Q: The target is an archaeal DUF309 domain-containing protein: MPQPKARELSQDEMNLLEEGLEEFDNGRYWHAHESWEDLWNSLKRRFAPPEEVLLVQGMIQTSALLLHYENKNHRGVTSQWEKLYPKLQDWGVAWGLDIATHLTAIETFAADVNLWSKDPRGHLFPRA

The starting minibinder is: MSESEREYQELKREALEFLRTDPDLNTPEARRLLAVVEEYQARIDSGDYGDEAEEMFADALFDLEIAVYLYRHGRAEAARRRAQ

This is the structural model for those sequences.
């Protein structure tokens, strides 16, 4: 099954992606959410392929999942996982990011909601 | 709720008001999602809420926004194929 391929982002869109990645990697999940929602809206305005719009939405939801995890919000973690998984499951690499490895890592947090034994701050968004 | 979270909720409410005038809200799925969004908005506006109601509002609105986008994109694809 061929994996989807992401088209090149504009420079402004790449800057939004990178801003969100810096926030995410520093554990500022709410701020990563804000930057990536700006990216998401930019893709919608230019009528980008739906799979790319869904990819960004899924990335936002991984950030929201980790924020819920920090707050020990079981329903928040589970709800975001159920929604993000179908958006990310078919990706390998997009925009220099290893989406598949990221998704595997997020799954381990989603599976840990009865223990809360992990540190989200130890997970950096993997680059390809 | 932090100041950033409050600003985000305000932006989502503005997005909802804009969406209400969108002619692409005319699918059964979009109408169902809009009803869910409006139910949570009404609970928040009445003061009968907690953090859960605001989370569900934002989450439902996120689903609605993408459903409208997917519908619009599908119509554009169909139109392009007919023109070829």
């Amino acid at each position: 099954m061929p994996q989807p391929k992401a088209r090149e982002l504009s420079q402004d869109e790449m800057n939004l992606l990178e801003e969100g990645l810096e926030e995410f990697d520093n554990g500022r999940y709410w701020h990563a959410h804000e930057s990536w929602e700006d990216l998401w809206n930019s893709l919608k305005r230019r009528f980008a392929p739906p799979e790319e719009v869904l990819l960004v939405q899924g990335m936002i939801q991984t950030s929201a999942l980790l924020l819920h995890y920090e707050n020990k919000n079981h329903r928040g973690v589970t709800s975001q996982w159920e929604k993000l998984y179908p958006k990310l499951q078919d990706w390998g690499v997009a925009w220099g990011l290893d989406i598949a490895t990221h998704l595997t890592a997020i799954e381990t947090f989603a599976a840990d909601v009865n223990l809360w034994s992990k540190d989200p701050r130890g997970h950096l968004f993997p680059r390809a | 709720m932090s100041e950033s979270e409050r600003e985000y909720q305000e932006l989502k409410r503005e997005a909802l008001e804009f969406l209400r005038t969108d002619p692409d809200l005319n699918t059964p799925e979009a109408r169902r999602l809009l009803a869910v969004v409006e139910e949570y908005q009404a609970r928040i506006d009445s003061g009968d809420y907690g953090d859960e109601a605001e989370e569900m509002f934002a989450d439902a609105l996120f689903d609605l926004e993408i459903a409208v986008y997917l519908y619009r994109h599908g119509r554009a694809e169909a139109a392009r194929r007919r023109a070829q």

All structures and binding effects here are computed, not measured.

Round 1 mutates the binder with D59T+E65W. D59 hydrogen-bonds to target Q80 and forms a salt bridge with K83, while E65 rests on target W40 near E37. What happens?

A: Computed binding drops sharply, and no reliable complex emerges. Losing the aspartate's contacts or adding a bulky tryptophan could be responsible. The starting design remains the parent sequence, which changes only when a variant beats it.

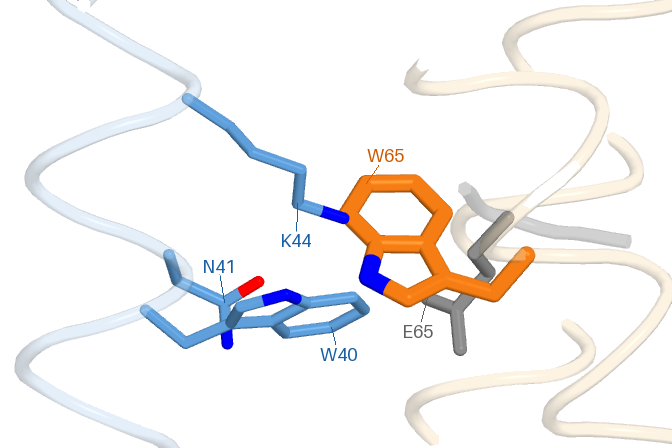
E65W overlaid on the parent's pose, with the old side chain gray, the new one orange, and target W40, N41 and K44 blue. Throughout, dashed lines are the polar contacts of just the one model drawn; the text goes by what most predictions agree on, which may be fewer bonds.

Q: Round 2 is K12E+L70Y. K12 pairs with target E37, and L70 touches target P50.

A: The variant is a far poorer predicted binder, with no dependable placement. Glutamate may repel target E37, or tyrosine may crowd P50.

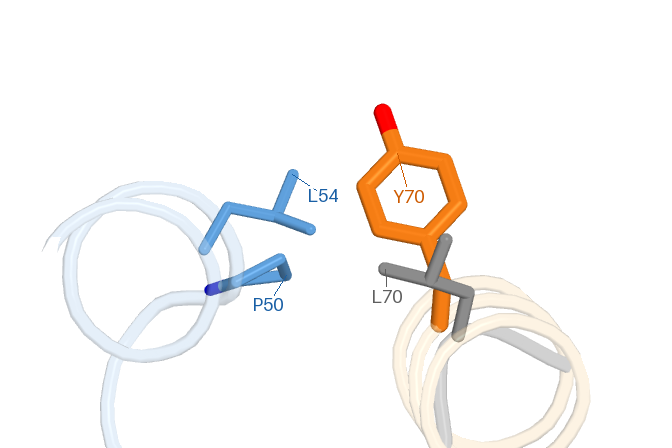
L70Y beside target P50 and L54.

Q: What about S4T+D63A in round 3? S4 grazes target W30 and E34, and D63 forms a salt bridge with target K83.

A: It underperforms badly in silico, leaving the pose uncertain. Removing the bridge seems a likelier cause than the conservative threonine swap.

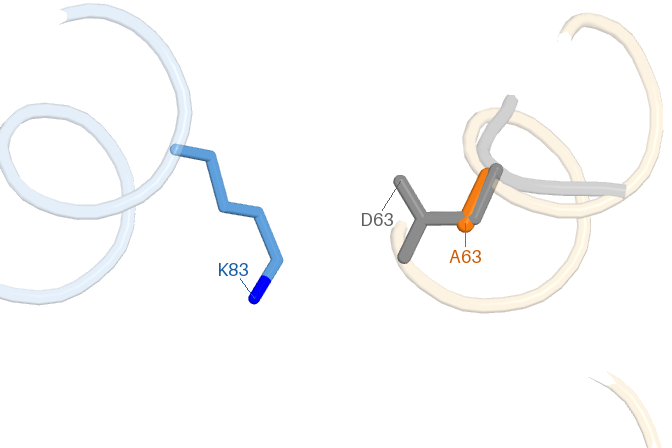
D63A beside target K83.

Q: Round 4 brings E65P+A76S. E65 lies against target W40, and A76 against target F47.

A: The modelled interaction gets much weaker, with no convincing arrangement. Proline may distort the binder's third helix here, though serine could also suit target F47 poorly.

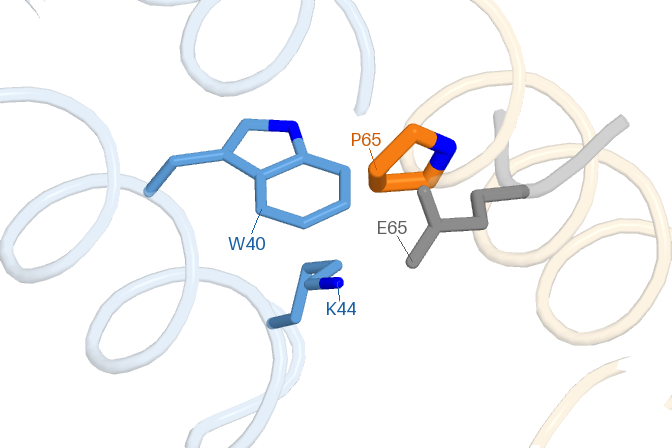
E65P near target W40 and K44.

Q: Round 5 tries V68I+H73Y. V68 has no lasting target contact, while H73 sits against target F47 and P50.

A: Computed binding goes up, and this becomes the parent sequence. Y73 keeps those contacts and adds target P49, while I68 stays off the interface. The larger ring plausibly covers this nonpolar patch better, although neither mutation appears alone.

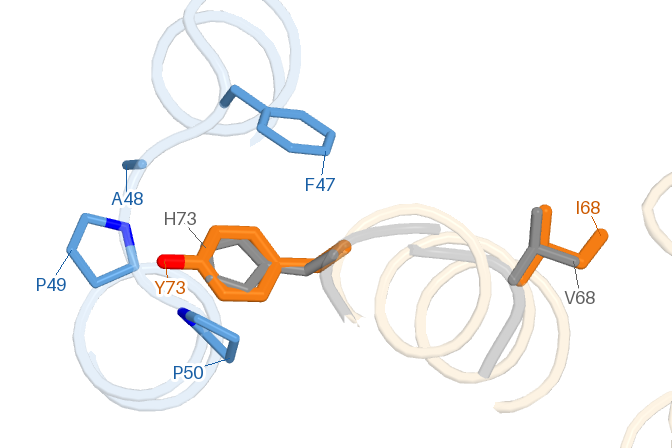
V68I+H73Y with target F47, A48, P49 and P50.

Q: Round 6 is K12N+E55S. K12 bridges to target E37, and E55 leans on and hydrogen-bonds to target H68.

A: Predicted binding is about the same, so the parent stays. N12 loses steady contact and S55 only brushes target H68, suggesting that neither original interaction is essential.

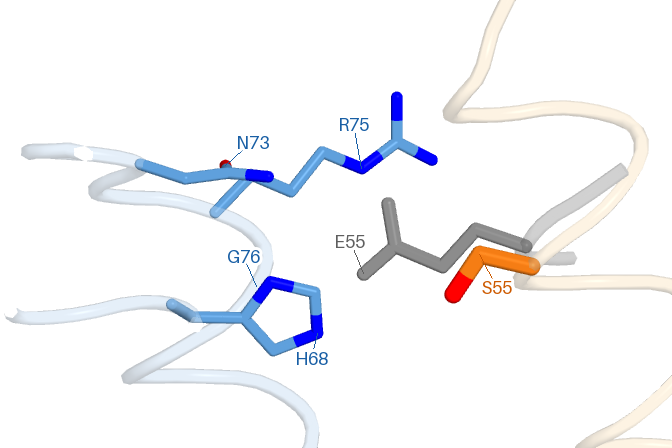
E55S near target H68, N73, R75 and G76.

Q: How does Y8H+I66W fare in round 7? Y8 touches target W30 and hydrogen-bonds to H33 and E37. I66 nestles against target V53, L54 and Q57.

A: It is less likely to bind, by the model. H8 disengages, W66 trades target Q57 for P50, and the binder's E3 and E7 end up near target acids. The first helix may have lost an anchor, or tryptophan may shift the fit.

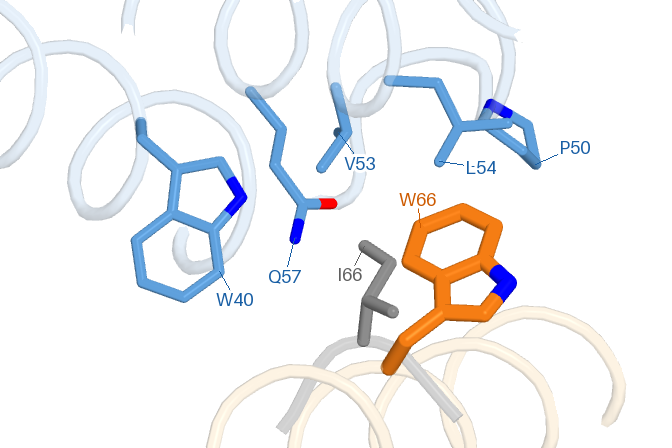
I66W among target W40, P50, V53, L54 and Q57.

Q: Round 8 combines E52D+L70P. E52 pairs with target R75, and L70 meets target P50.

A: The modelled interaction holds roughly level, and neither mutation is kept. D52 skims target N73, and P70 skims P50. New packing elsewhere, including binder L11 on target W40, may offset the losses.

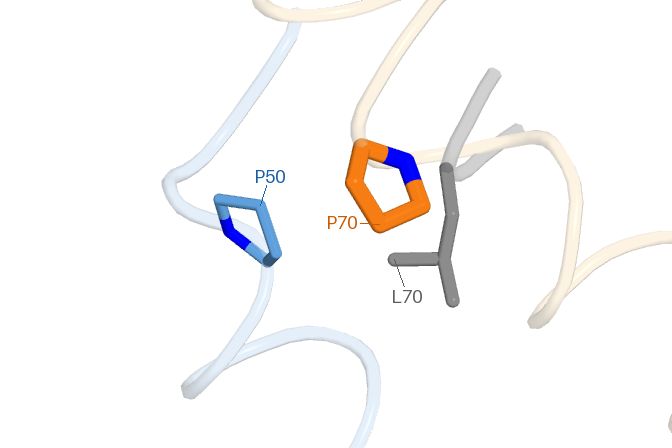
L70P beside target P50.

Q: Round 9 is E52Q+Y69V. E52 has that bridge to target R75. Y69 contacts target K44, F47, P50 and V53, and hydrogen-bonds to the backbone of A48.

A: Computed binding falls steeply, and no trustworthy pose remains. Since position 52 tolerates losing its bridge in round 8, suspicion falls on valine, which is too short to fill tyrosine's place.

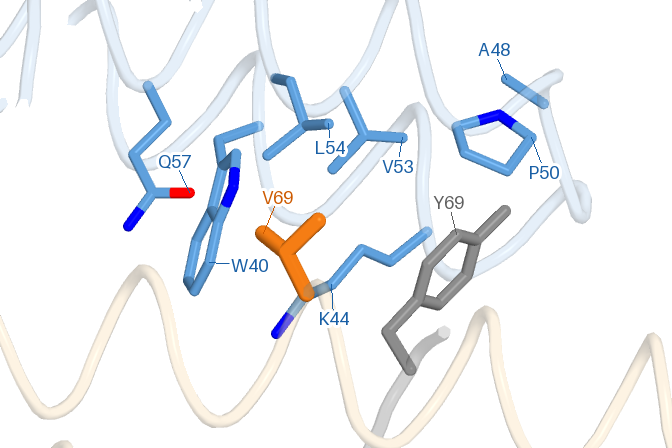
Y69V overlaid on the parent's pose, near target K44, A48, P50 and V53.

Q: And A30L+E65H in round 10? A30 makes no regular target contact. E65 touches target W40 and, in this parent, bridges to K44 while lying near the like-charged E37.

A: This outperforms the parent sequence in silico and replaces it. H65 still touches target W40 and hydrogen-bonds to K44, probably sparing the binder some repulsion from E37. L30 remains off the interface, but could contribute through the fold.

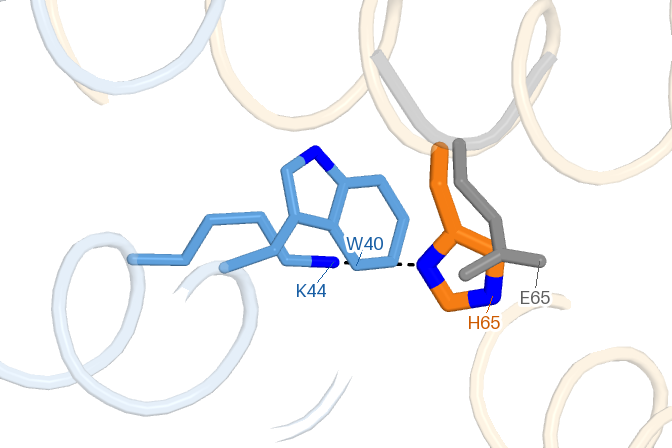
E65H beside target W40 and K44.

Q: Round 11 introduces E7R+F18S. E7 sits near the target's acidic E34 and E37, and F18 has no stable target partner.

A: The modelled interaction gets much stronger, and both mutations carry forward. R7 forms salt bridges with target E37 and D38, and binder Y8 regains target W30 and E37. Turning repulsion into attraction is the likely explanation, though an indirect effect of S18, still out of contact, is possible.

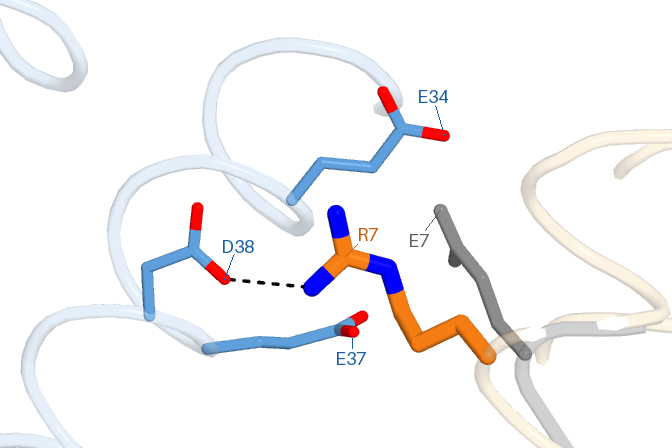
E7R facing target E34, E37 and D38.

Q: Round 12 is D63Q+H65D. D63 pairs with target K83, while H65 meets target W40 and K44.

A: The result is a much poorer predicted binder. Q63 loses the bridge, and binder Y8 loses its contacts. D65 touches target W40 and bridges to K44, but an acid near E37 may cost more than it gains. Either mutation could be at fault.

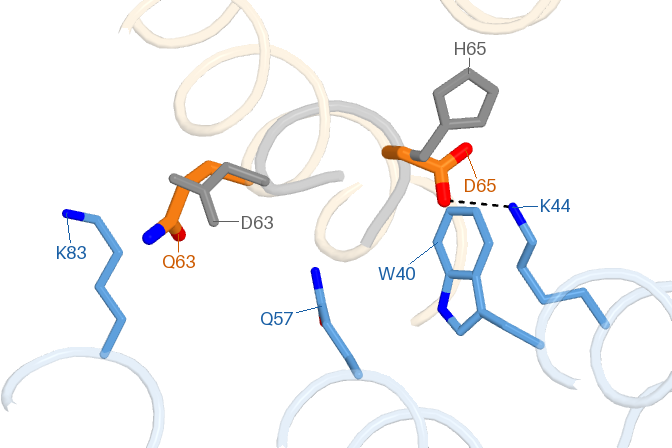
D63Q+H65D with target W40, K44, Q57 and K83.

Q: Round 13, L30A+H65E, restores two starting residues. L30 is off the interface, and H65 contacts target W40 and K44.

A: Computed binding goes far down. E65 keeps target W40 but again lies near E37, and binder R7 loses its bridges. This supports avoiding negative charge at position 65, without excluding a role for L30.

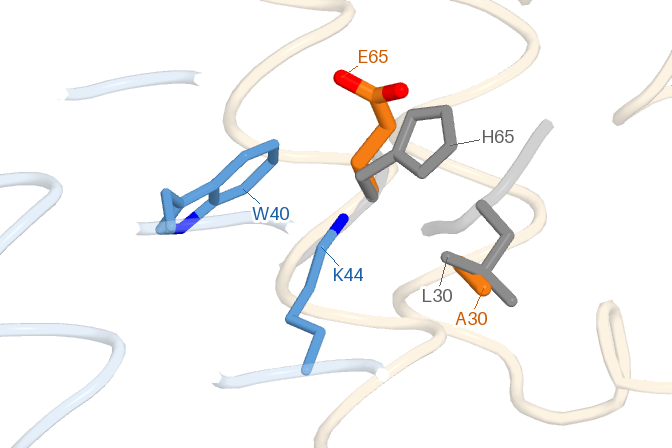
L30A+H65E with target W40 and K44.

Q: What does R7E+Y69F do in round 14? R7 pairs with target E37 and D38, and Y69 hydrogen-bonds to the target's A48 backbone amid its packing contacts.

A: It underperforms heavily in silico. E7 faces target E34 and E37 again, while F69 preserves the packing but lacks the hydroxyl for that bond. Both changes plausibly hurt.

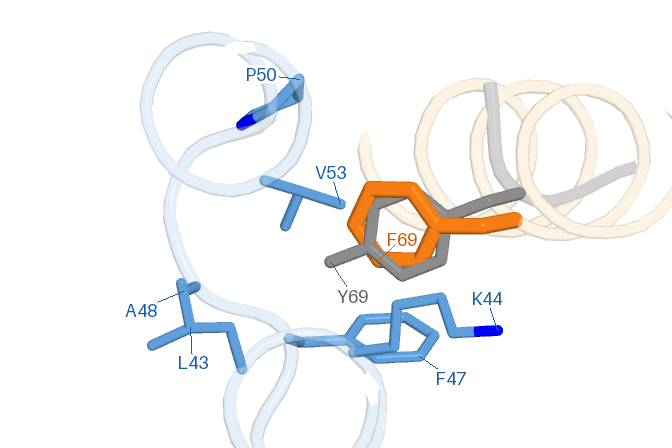
Y69F among target K44, F47, A48, P50 and V53.

Q: Round 15 tries R7H+M56L. R7 holds those same bridges, and M56 lightly touches target H68.

A: The modelled interaction gets weaker. H7 rests on and hydrogen-bonds to target E37, while L56 has no steady partner. A shorter, mostly neutral histidine probably serves this acidic patch less well than arginine.

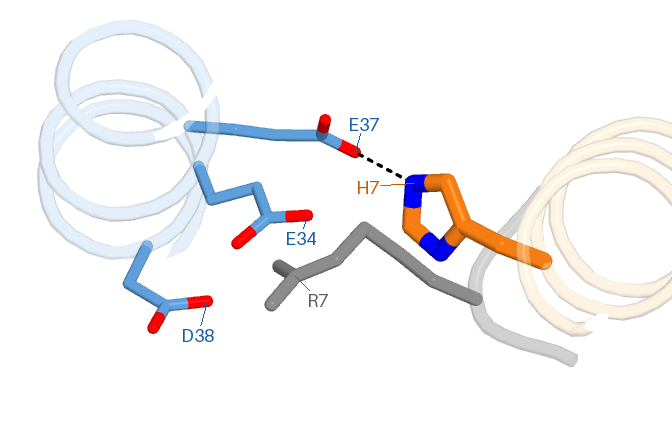
R7H near target E34, E37 and D38.

Q: Round 16 is R7N+F62K. R7 reaches target E37 and D38, and F62 lies against target H33, E37, W40 and I60.

A: Computed binding hardly moves, and the parent stays. N7 disengages, but K62 bridges to target E37 while still touching W40 and I60, and binder S4 gains a hydrogen bond to target E34. Lysine may supply the missing positive charge from another helix.

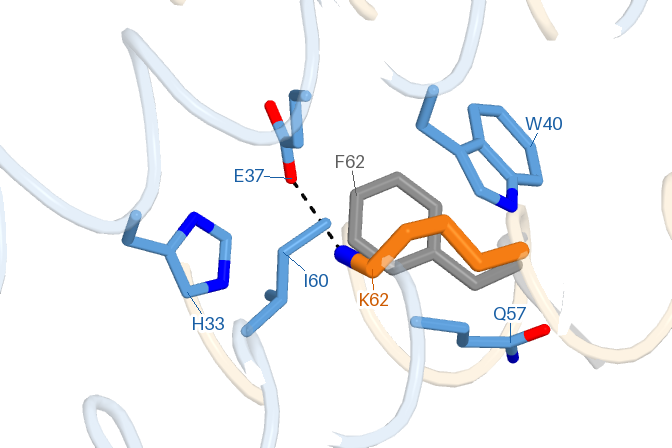
F62K among target H33, E37, W40, Q57 and I60.

Q: Round 17 pairs Y8D+Y73R. Y8 contacts target W30 and E37, and Y73 covers target F47, P49 and P50.

A: By the model, this variant is far less likely to bind, and its placement is unresolved. Both aromatic rings are gone, and aspartate may also repel target E37.

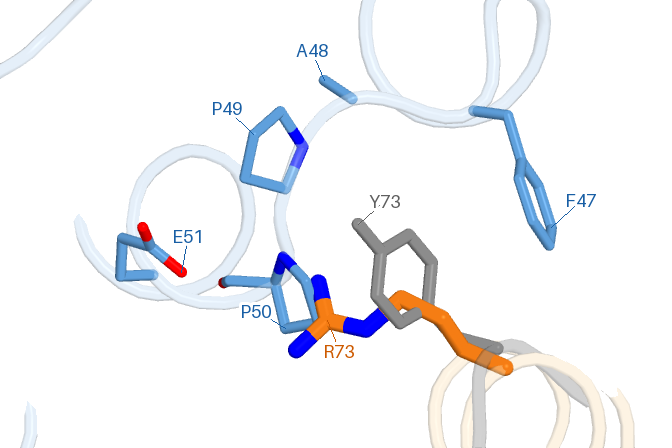
Y73R overlaid on the parent's pose, near target F47, P49, P50 and E51.

Q: Which design comes out best overall?

A: The round 11 design, a far better predicted binder than the start, has a confidently modelled interface and carries E7R+F18S+A30L+E65H+V68I+H73Y.

Its sequence is: MSESERRYQELKREALESLRTDPDLNTPELRRLLAVVEEYQARIDSGDYGDEAEEMFADALFDLHIAIYLYRYGRAEAARRRAQ

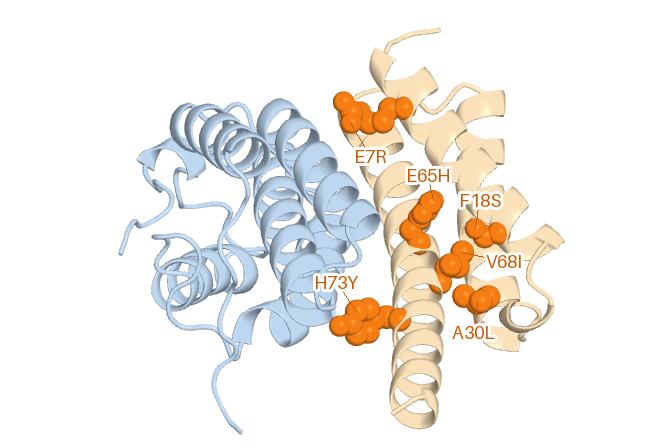
The final complex, with the target pale blue, the binder pale orange, and side chains that differ from the start as orange spheres.

Q: What does this target want from a binder?

A: The predictions favor positive charge facing target E37 and D38, supplied by binder R7, with lysine at 62 a possible alternative for E37. They also favor aromatic and nonpolar packing: binder Y8 on target W30, binder L11, F62, H65 and I66 around target W40, and binder Y69 and Y73 over target F47 and P50. Tyrosine at 69 adds a backbone hydrogen bond, and the binder's acidic D59 and D63 complement target K83.

They disfavor acids at binder positions 7, 8 and 65, losing the aspartates at 59 and 63, and replacing the tyrosines at 8, 69 and 73. Because the mutations come in pairs, each single-position preference remains an inference.